# A minibinder against an ANTAR domain-containing protein

The starting design is a 70-residue minibinder that lays two helices against its target, an ANTAR domain-containing protein from Actinomycetes. All structures and changes in binding described here are predictions, not measurements.

Target: MNTDATAAEHLDEASQALEDLMAQLADEHPLAGVLNQLAESAVRVIPDTTAVSVTLVEGEGGRTAAATEQLVADVDEVQYRAGVGPCLEAAHSLKPVRVSVAEARDRWPDFADAAERAGARAYLSAPLMVDVDGHRLLGALNLYSEDEHGFDPFDEALLRLFTTAASTAITGARRYERSRALIANLQRALLSRAEIDQAKGVLMAAHGIGPDEAFRKLAEESQRQNTKLRDVAKNLLESVRTEG

Starting design: MSEEFKKLKEKHIDIFPKIISFSGGLIYKIYKEYLNNDGEDKEIYKEYLENVIEDREKFKKLYKKIMEED

Here is the predicted structure of the unmutated complex.
């Protein structure tokens, strides 16, 4: 009972953080903003986390797309320059990496040195896969702790569930944005067609000519001005409207 | 070893059923996207689905170990 408030907070925090992330991702358009929100959410979801960064793989290395603190972005950079490290392993293997900094020294000595200087004692990374401009990007969500035992097997599984949910939401949101853009372009094209038809009607009435002659007049003016047909039609409609 | 699992139980026990339930719902959502997509998009959702299934089994395994009595 002494931990009732803590238990209630823990019970709600992971589920609420995932729901909040899903809601935020539906509203966010810029990838950088989404990745910053992901990093901030992860700090709250995994309680012993001191700092978080997001890696996106580029070539044999990567870049830090978001970080809660510059100090851990600097640790990430050591991995990119070396072309090896636990964030790159997580991204490429599609498996979480959970290690103490001491354990990491055998495989990733440059990473371990940088992490230790930054005050980190434990590390947990989970793969992140996002769709950016029609290209699949691999990445990782990287958690650092000052406590050597700060991350346990539950945290590992929770983080991967969290990054998978985020990856699903980001991919879905990007495809939805593309679909909305296509619909908007179609709507603009349909409006242009309607304006051209109205402009033809005005010319037909004003000059006593048929629709083919009216279209030819619009097309001739479009060619003469080097102006799109829709804009010629729009200007005609505007001139009639202002004359009353 | 027993102390390690006691610590996991104390820290996480109340949230395990919710996370197991949430992951089940996420599987359903991703599976619907998998069915509604083709080509490269379908393969992306297949990979997400495999990850969530694996992680859900990990949560179930940890929960079972924590709830076992000696």
């Amino acid at each position: 009972m002494n931990t009732d408030a803590t238990a209630a907070e823990h019970l709600d925090e992971a589920s609420q953080a995932l729901e909040d992330l899903m809601a935020q991702l539906a509203d966010e358009h810029p990838l950088a903003g989404v990745l910053n929100q992901l990093a901030e959410s992860a700090v709250r979801v995994i309680p012993d986390t001191t700092a978080v960064s997001v890696t996106l793989v580029e070539g044999e290395g990567g870049r830090t797309a978001a970080a809660t603190e510059q100090l851990v972005a600097d640790v990430d950079e050591v991995q990119y320059r070396a072309g090896v490290g636990p964030c790159l392993e997580a991204a490429h293997s599609l498996k979480p990496v959970r290690v103490s900094v001491a354990e990491a020294r055998d495989r990733w000595p440059d990473f371990a040195d940088a992490a230790e200087r930054a005050g980190a004692r434990a590390y947990l990374s989970a793969p992140l896969m996002v769709d950016v401009d029609g290209h699949r990007l691999l990445g990782a969500l990287n958690l650092y702790s000052e406590d050597e035992h700060g991350f346990d097997p539950f945290d590992e599984a929770l983080l991967r569930l969290f990054t998978t949910a985020a990856s699903t939401a980001i991919t879905g949101a990007r495809r939805y944005e593309r679909s909305r853009a296509l619909i908007a372009n179609l709507q603009r094209a349909l409006l242009s067609r309607a304006e051209i038809d109205q402009a033809k009607g005005v010319l037909m009435a004003a000059h006593g000519i048929g629709p083919d002659e009216a279209f030819r007049k619009l097309a001739e003016e479009s060619q003469r001005q080097n102006t799109k047909l829709r804009d010629v039609a729009k200007n005609l409609l505007e001139s009639v409207r202002t004359e009353g | 070893m027993s102390e390690e699992f006691k610590k996991l139980k104390e820290k996480h026990i109340d949230i395990f059923p919710k996370i197991i339930s949430f992951s089940g719902g996420l599987i359903y959502k991703i599976y619907k996207e998998y069915l509604n997509n083709d080509g490269e998009d379908k393969e992306i959702y297949k990979e997400y689905l495999e990850n969530v299934i694996e992680d859900r089994e990990k949560f179930k395994k940890l929960y079972k170990k924590i709830m076992e009595e000696d």

Binder helix 1 runs from the target's loop at Asp152 across Leu11, Leu18 and Leu161. Helix 2 follows the target helix that spans Phe154 to Arg175, mixing nonpolar packing with salt bridges.

## Helix 1 beside target Phe154

Problem: Binder His12 hydrogen-bonds to target Asp152 and rests against Phe154. What does mutating histidine 12 to tryptophan do?

Solution: The mutation is computed to be unfavorable, and the starting design stays. The variant cannot be placed reliably; the larger ring may be hard to accommodate.

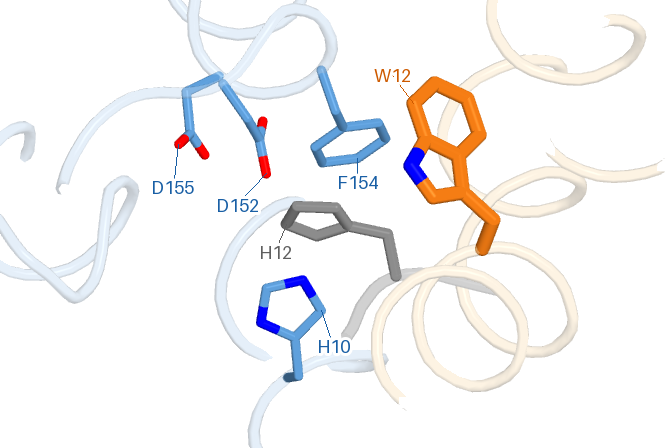
Histidine 12 to tryptophan, overlaid on the earlier pose, with the old side chain gray, the new one orange and target His10, Asp152, Phe154 and Asp155 blue. Throughout, dashed lines are the polar contacts of just the one model drawn; the description keeps to bonds found in a majority of the models.

Problem: With the same Asp152 and Phe154 contacts at stake, how does histidine 12 to tyrosine fare?

Solution: It is computed to be favorable and becomes the current lead. Tyr12 lies against target Pro47 and Phe154, and binder Lys11 gains a hydrogen bond to the backbone of target Gly150. Some packing elsewhere is lost, but tyrosine probably spans this patch better.

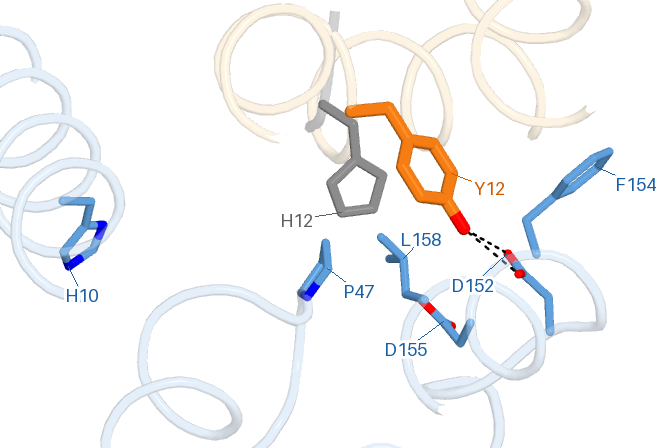
Histidine 12 to tyrosine, among target Pro47, Asp152, Phe154 and Asp155.

## The face of helix 2

Problem: Binder Ile44, initially against target Arg136, has no steady partner in the current lead. What follows from isoleucine 44 to glutamate?

Solution: This round is computed to be strongly unfavorable, and the mutation is dropped. No dependable pose emerges, so contacts cannot explain the loss.

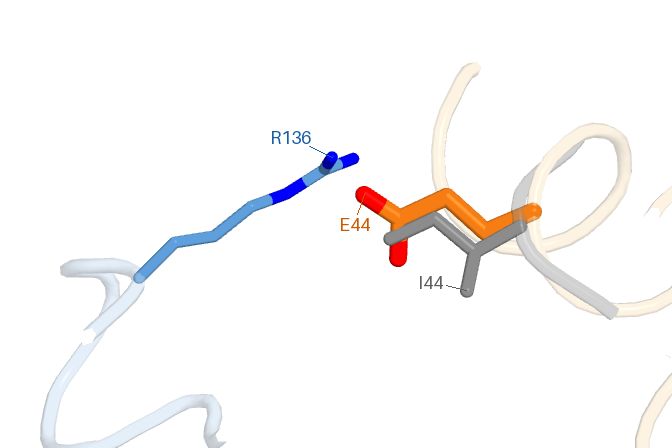
Isoleucine 44 to glutamate, overlaid on the earlier pose near target Arg136.

Problem: Binder Tyr48 sits against target Thr164 and Ser167. What is the effect of tyrosine 48 to phenylalanine?

Solution: Removing the hydroxyl is computed to be highly unfavorable, so tyrosine stays. The binder's placement becomes uncertain. The hydroxyl, which bonds to target Thr171 in the starting design, probably suits this polar stretch.

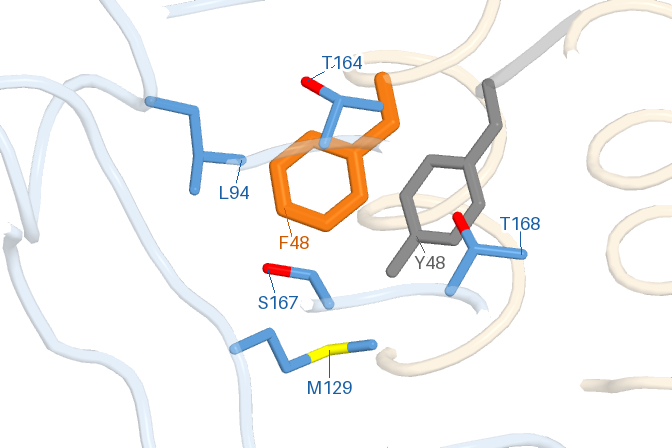
Tyrosine 48 to phenylalanine, beside target Met129, Thr164, Ser167 and Thr168.

Problem: Binder Val52 touches target Thr164. How does valine 52 to tyrosine compare?

Solution: By a wide margin, it is computed to be unfavorable, and valine is kept. The variant has no trustworthy pose, perhaps because the helices meet too closely here for a ring.

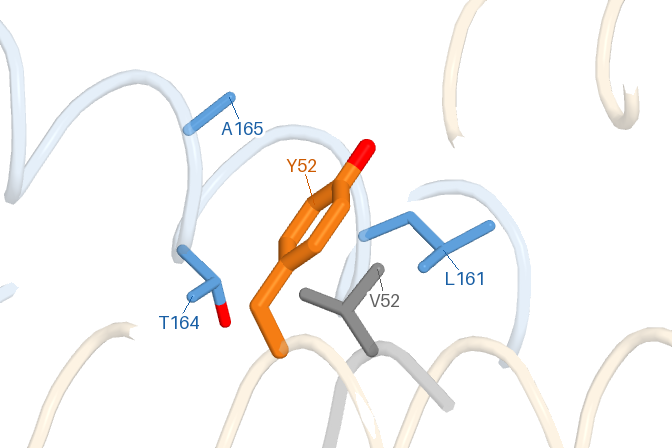
Valine 52 to tyrosine, facing target Leu161, Thr164 and Ala165.

## Helix 1 and the interface rim

Problem: Binder Tyr12 contacts target Pro47 and Phe154, while binder Asp14 grazes target Leu11. What comes of pairing tyrosine 12 to asparagine with aspartate 14 to isoleucine?

Solution: The pair is computed to be strongly unfavorable and is set aside. No reliable complex is predicted. Losing the aromatic ring is a plausible cause, but neither mutation is tested alone.

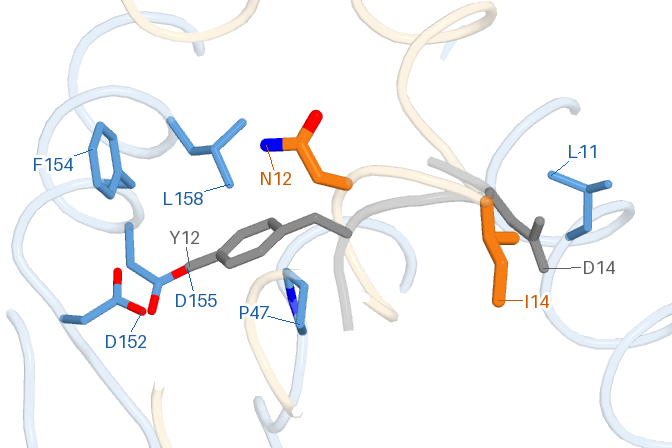
Tyrosine 12 to asparagine and aspartate 14 to isoleucine, overlaid on the earlier pose near target Leu11, Pro47 and Phe154.

Problem: Binder Phe16, initially against target Phe154, makes no consistent contact in the current lead. What does phenylalanine 16 to leucine change?

Solution: The mutation is computed to be strongly favorable and is carried forward. Leu16 has no steady partner either. However, binder Tyr12 gains a hydrogen bond to the backbone of target Asp155, and binder Glu40 and Asp41 form salt bridges with target Arg136, while binder Lys18 and Phe22 lose some packing. The benefit seems indirect: a smaller side chain may let the helices settle differently.

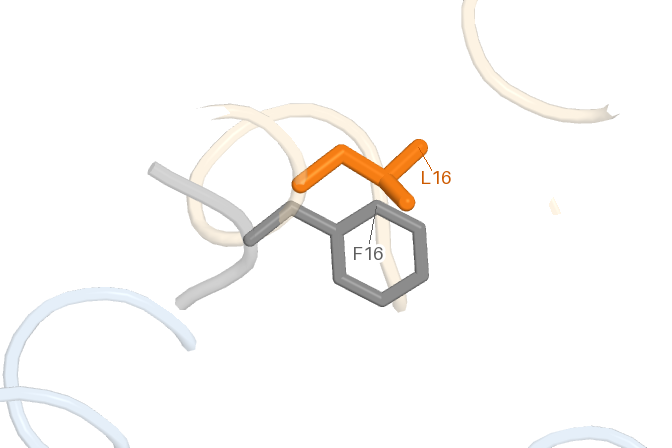
Phenylalanine 16 to leucine, with no target residue close enough to draw.

Problem: Binder Asp14 now lacks a steady partner, and binder Ile44 only brushes target Met129 and Arg136. What about aspartate 14 to tryptophan with isoleucine 44 to glutamine?

Solution: The round is computed to be about neutral, so the current lead stands. Trp14 meets target Ala7, and Gln44 hydrogen-bonds to the backbone of target Asp131. Lost salt bridges to target Asp48 and Arg136 may offset these gains.

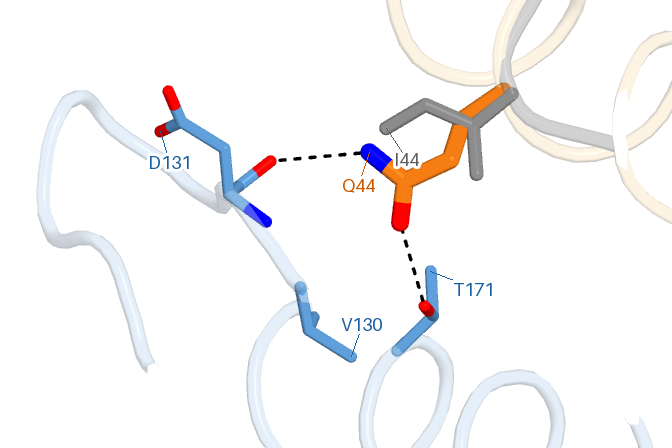
Isoleucine 44 to glutamine near target Val130, Asp131 and Thr171, with the old binder overlaid on the new pose.

## Along the target helix bearing Arg160

Problem: Binder Asp55 forms a salt bridge with target Arg160 and touches Ala157 and Leu161. Binder Phe59 nestles among target Phe154, Ala157, Leu158 and Leu161. How do aspartate 55 to glutamate and phenylalanine 59 to tryptophan fare together?

Solution: They are computed to be highly unfavorable, and neither is kept. The pose becomes uncertain. Both side chains grow and may crowd a snug site, though either could be responsible.

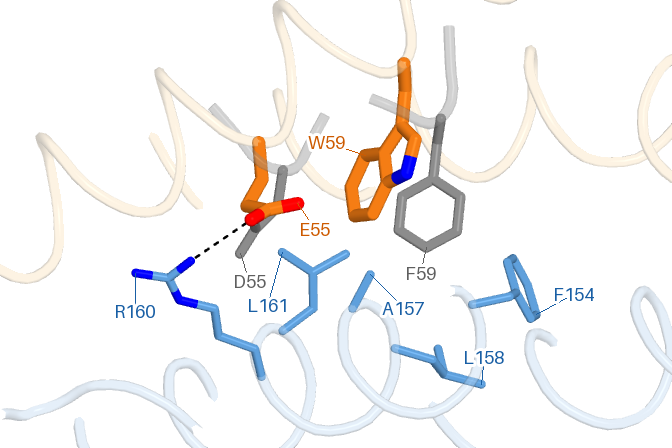
Aspartate 55 to glutamate and phenylalanine 59 to tryptophan, against target Phe154, Ala157, Arg160 and Leu161.

Problem: Binder Phe5 has no regular target contact, and binder Asp55 still pairs with target Arg160. What results from phenylalanine 5 to leucine with aspartate 55 to leucine?

Solution: This combination is computed to be favorable and becomes the current lead. Leu5 stays off the target, while Leu55 gives up the salt bridge and packs against target Ala157, Arg160 and Leu161. Binder Tyr12 and Leu16 also gain packing. Leucine plausibly suits these nonpolar neighbors and arginine's hydrocarbon stem, although Leu5 may contribute indirectly.

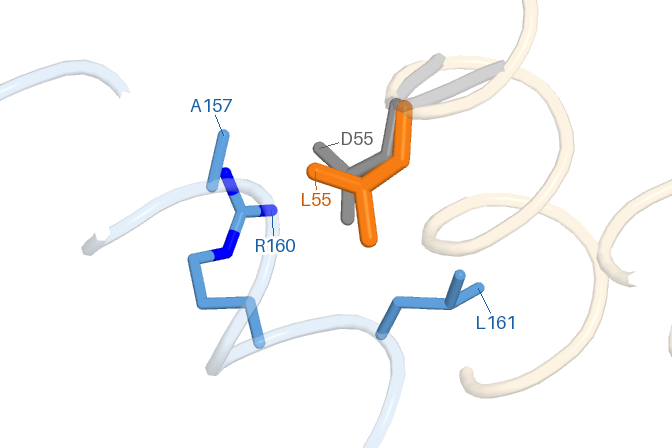
Aspartate 55 to leucine beside target Ala157, Arg160 and Leu161, with the old binder overlaid on the new pose.

Problem: Binder Leu26 rests on target Ala165, and binder Lys58 on target Phe154. What happens with leucine 26 to arginine plus lysine 58 to glutamate?

Solution: The result is computed to be strongly unfavorable, and both are discarded. The binder finds no clear placement. Burying arginine's charge may be costly, but that cannot be separated from the charge reversal at position 58.

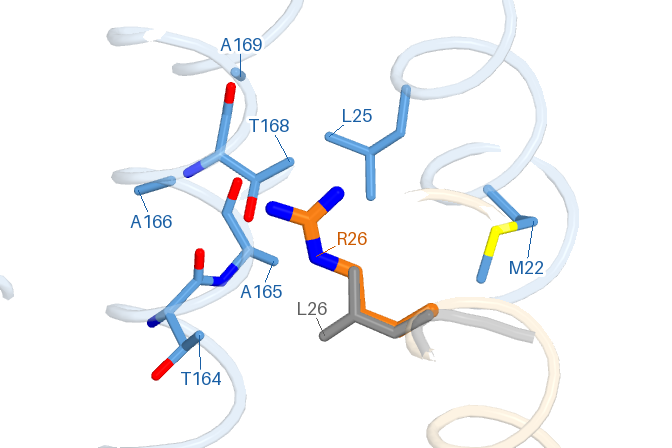
Leucine 26 to arginine, overlaid on the earlier pose among target Met22, Leu25, Ala165 and Thr168.

## The start of helix 2

Problem: Binder Glu40 and Asp41 lie near the similarly charged target Asp133, and Asp41 forms a salt bridge with target Arg178. What do glutamate 40 to phenylalanine and aspartate 41 to threonine do?

Solution: Together they are computed to be highly unfavorable, leaving the current lead in place. Phe40 lies along target Asp131, Gly134, His135 and Arg136, and Thr41 hydrogen-bonds to Asp131. Losing the Arg178 salt bridge, along with binder Lys29's bond to the backbone of target Leu25, may outweigh the new contacts.

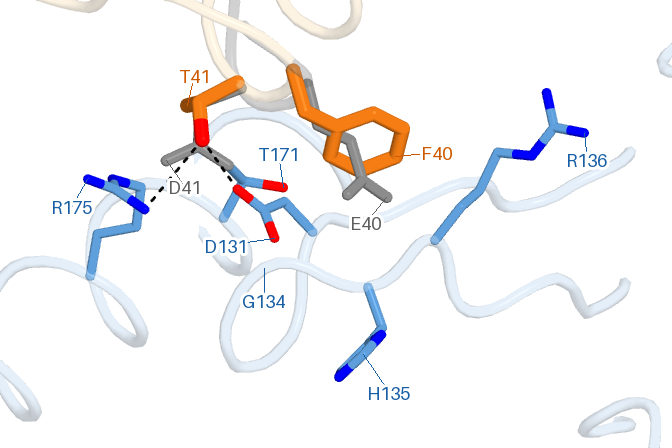
Glutamate 40 to phenylalanine and aspartate 41 to threonine near target Asp131, His135 and Arg136, with the old binder overlaid on the new pose.

## The face of helix 1

Problem: Binder Tyr12 now contacts target Pro47, Phe154 and Leu158 and hydrogen-bonds to Asp152 and Asp155. How does tyrosine 12 to tryptophan fare in this setting?

Solution: It is computed to be unfavorable, so tyrosine remains. Trp12 keeps most of the packing and the Asp152 bond, but not the Asp155 bond, and binder Leu16 and Ile19 lose contacts. As in the first round, the ring may be too bulky.

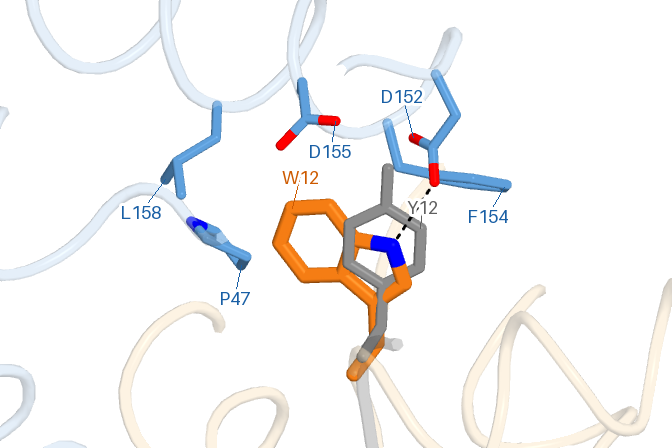
Tyrosine 12 to tryptophan, among target Pro47, Asp152, Phe154, Asp155 and Leu158.

Problem: Binder Ile19 touches target Val45, Leu158 and Leu161. What is the effect of isoleucine 19 to valine?

Solution: Binding is computed to be essentially unchanged, and isoleucine is retained. Val19 no longer reaches Val45 but keeps both target leucines, which apparently suffices.

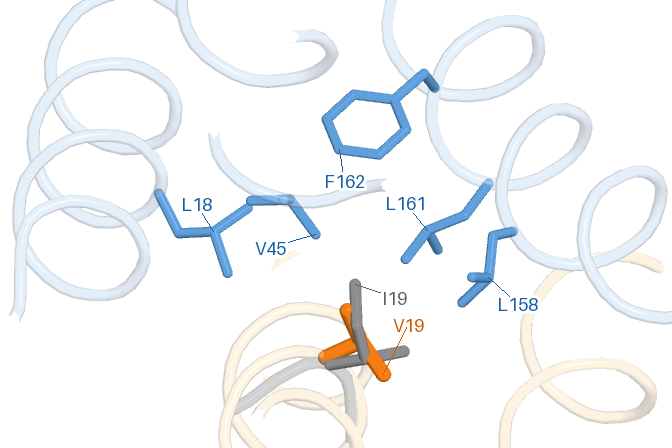
Isoleucine 19 to valine, beside target Val45, Leu158 and Leu161.

Problem: Binder Leu26 meets target Ala165, while binder Asn51 skims target Arg160 and Thr164. What comes of leucine 26 to tyrosine with asparagine 51 to aspartate?

Solution: The pair is computed to be strongly unfavorable and is not kept. Tyr26 additionally reaches target Leu18, and Asp51 forms a salt bridge with Arg160, yet binder Lys11 and Tyr12 lose contacts. The larger ring may shift helix 1, though neither mutation is isolated.

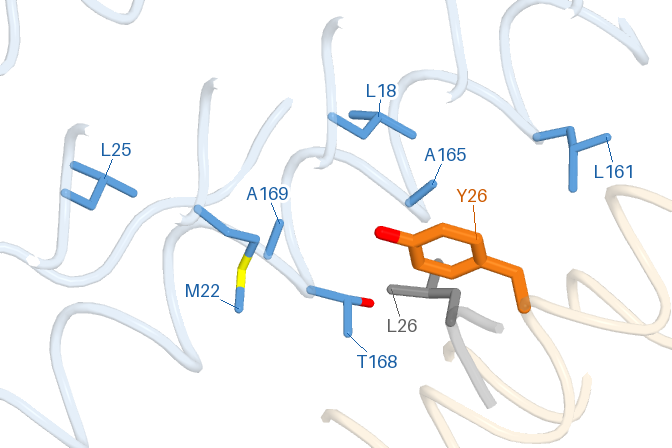
Leucine 26 to tyrosine, among target Leu18, Met22, Leu25 and Ala165.

## The whole interface

The best design carries phenylalanine 5 to leucine, histidine 12 to tyrosine, phenylalanine 16 to leucine and aspartate 55 to leucine. It is computed to be far more favorable than the start, with a confidently predicted interface.

Final design: MSEELKKLKEKYIDILPKIISFSGGLIYKIYKEYLNNDGEDKEIYKEYLENVIELREKFKKLYKKIMEED

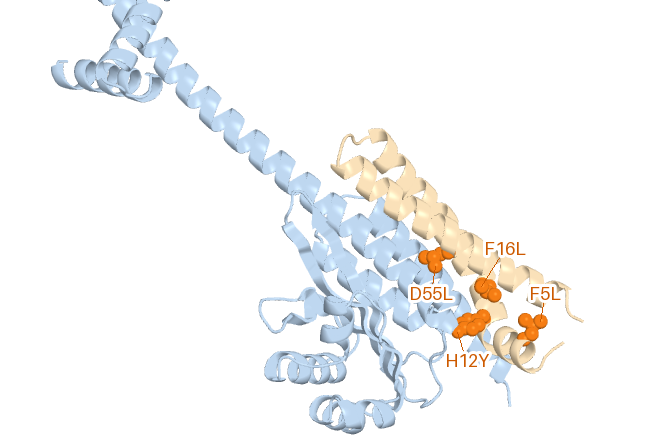
The final complex, with the target pale blue, the binder pale orange and side chains that differ from the start as orange spheres.

The predictions favor a nonpolar core, with binder Ile19, Phe22, Leu26, Val52, Leu55 and Phe59 covering the target from Phe154 to Ala165. Valine serves about equally at position 19, and leucine is preferred to phenylalanine at 16. Tyrosine is favored at 12 and 48, where it combines packing with hydrogen bonds: to target Asp152 and Asp155 from the first, and to Thr171 from the second. At the rim, binder Lys11 pairs with target aspartates, and binder Glu33, Asp41 and Glu54 with target arginines.

The predictions argue against tryptophan at binder position 12, glutamate at 44, phenylalanine at 48 and tyrosine at 52. Less certainly, because these mutations come in pairs, they also discourage arginine or tyrosine at 26, tryptophan at 59, and replacing the acidic residues at 40 and 41.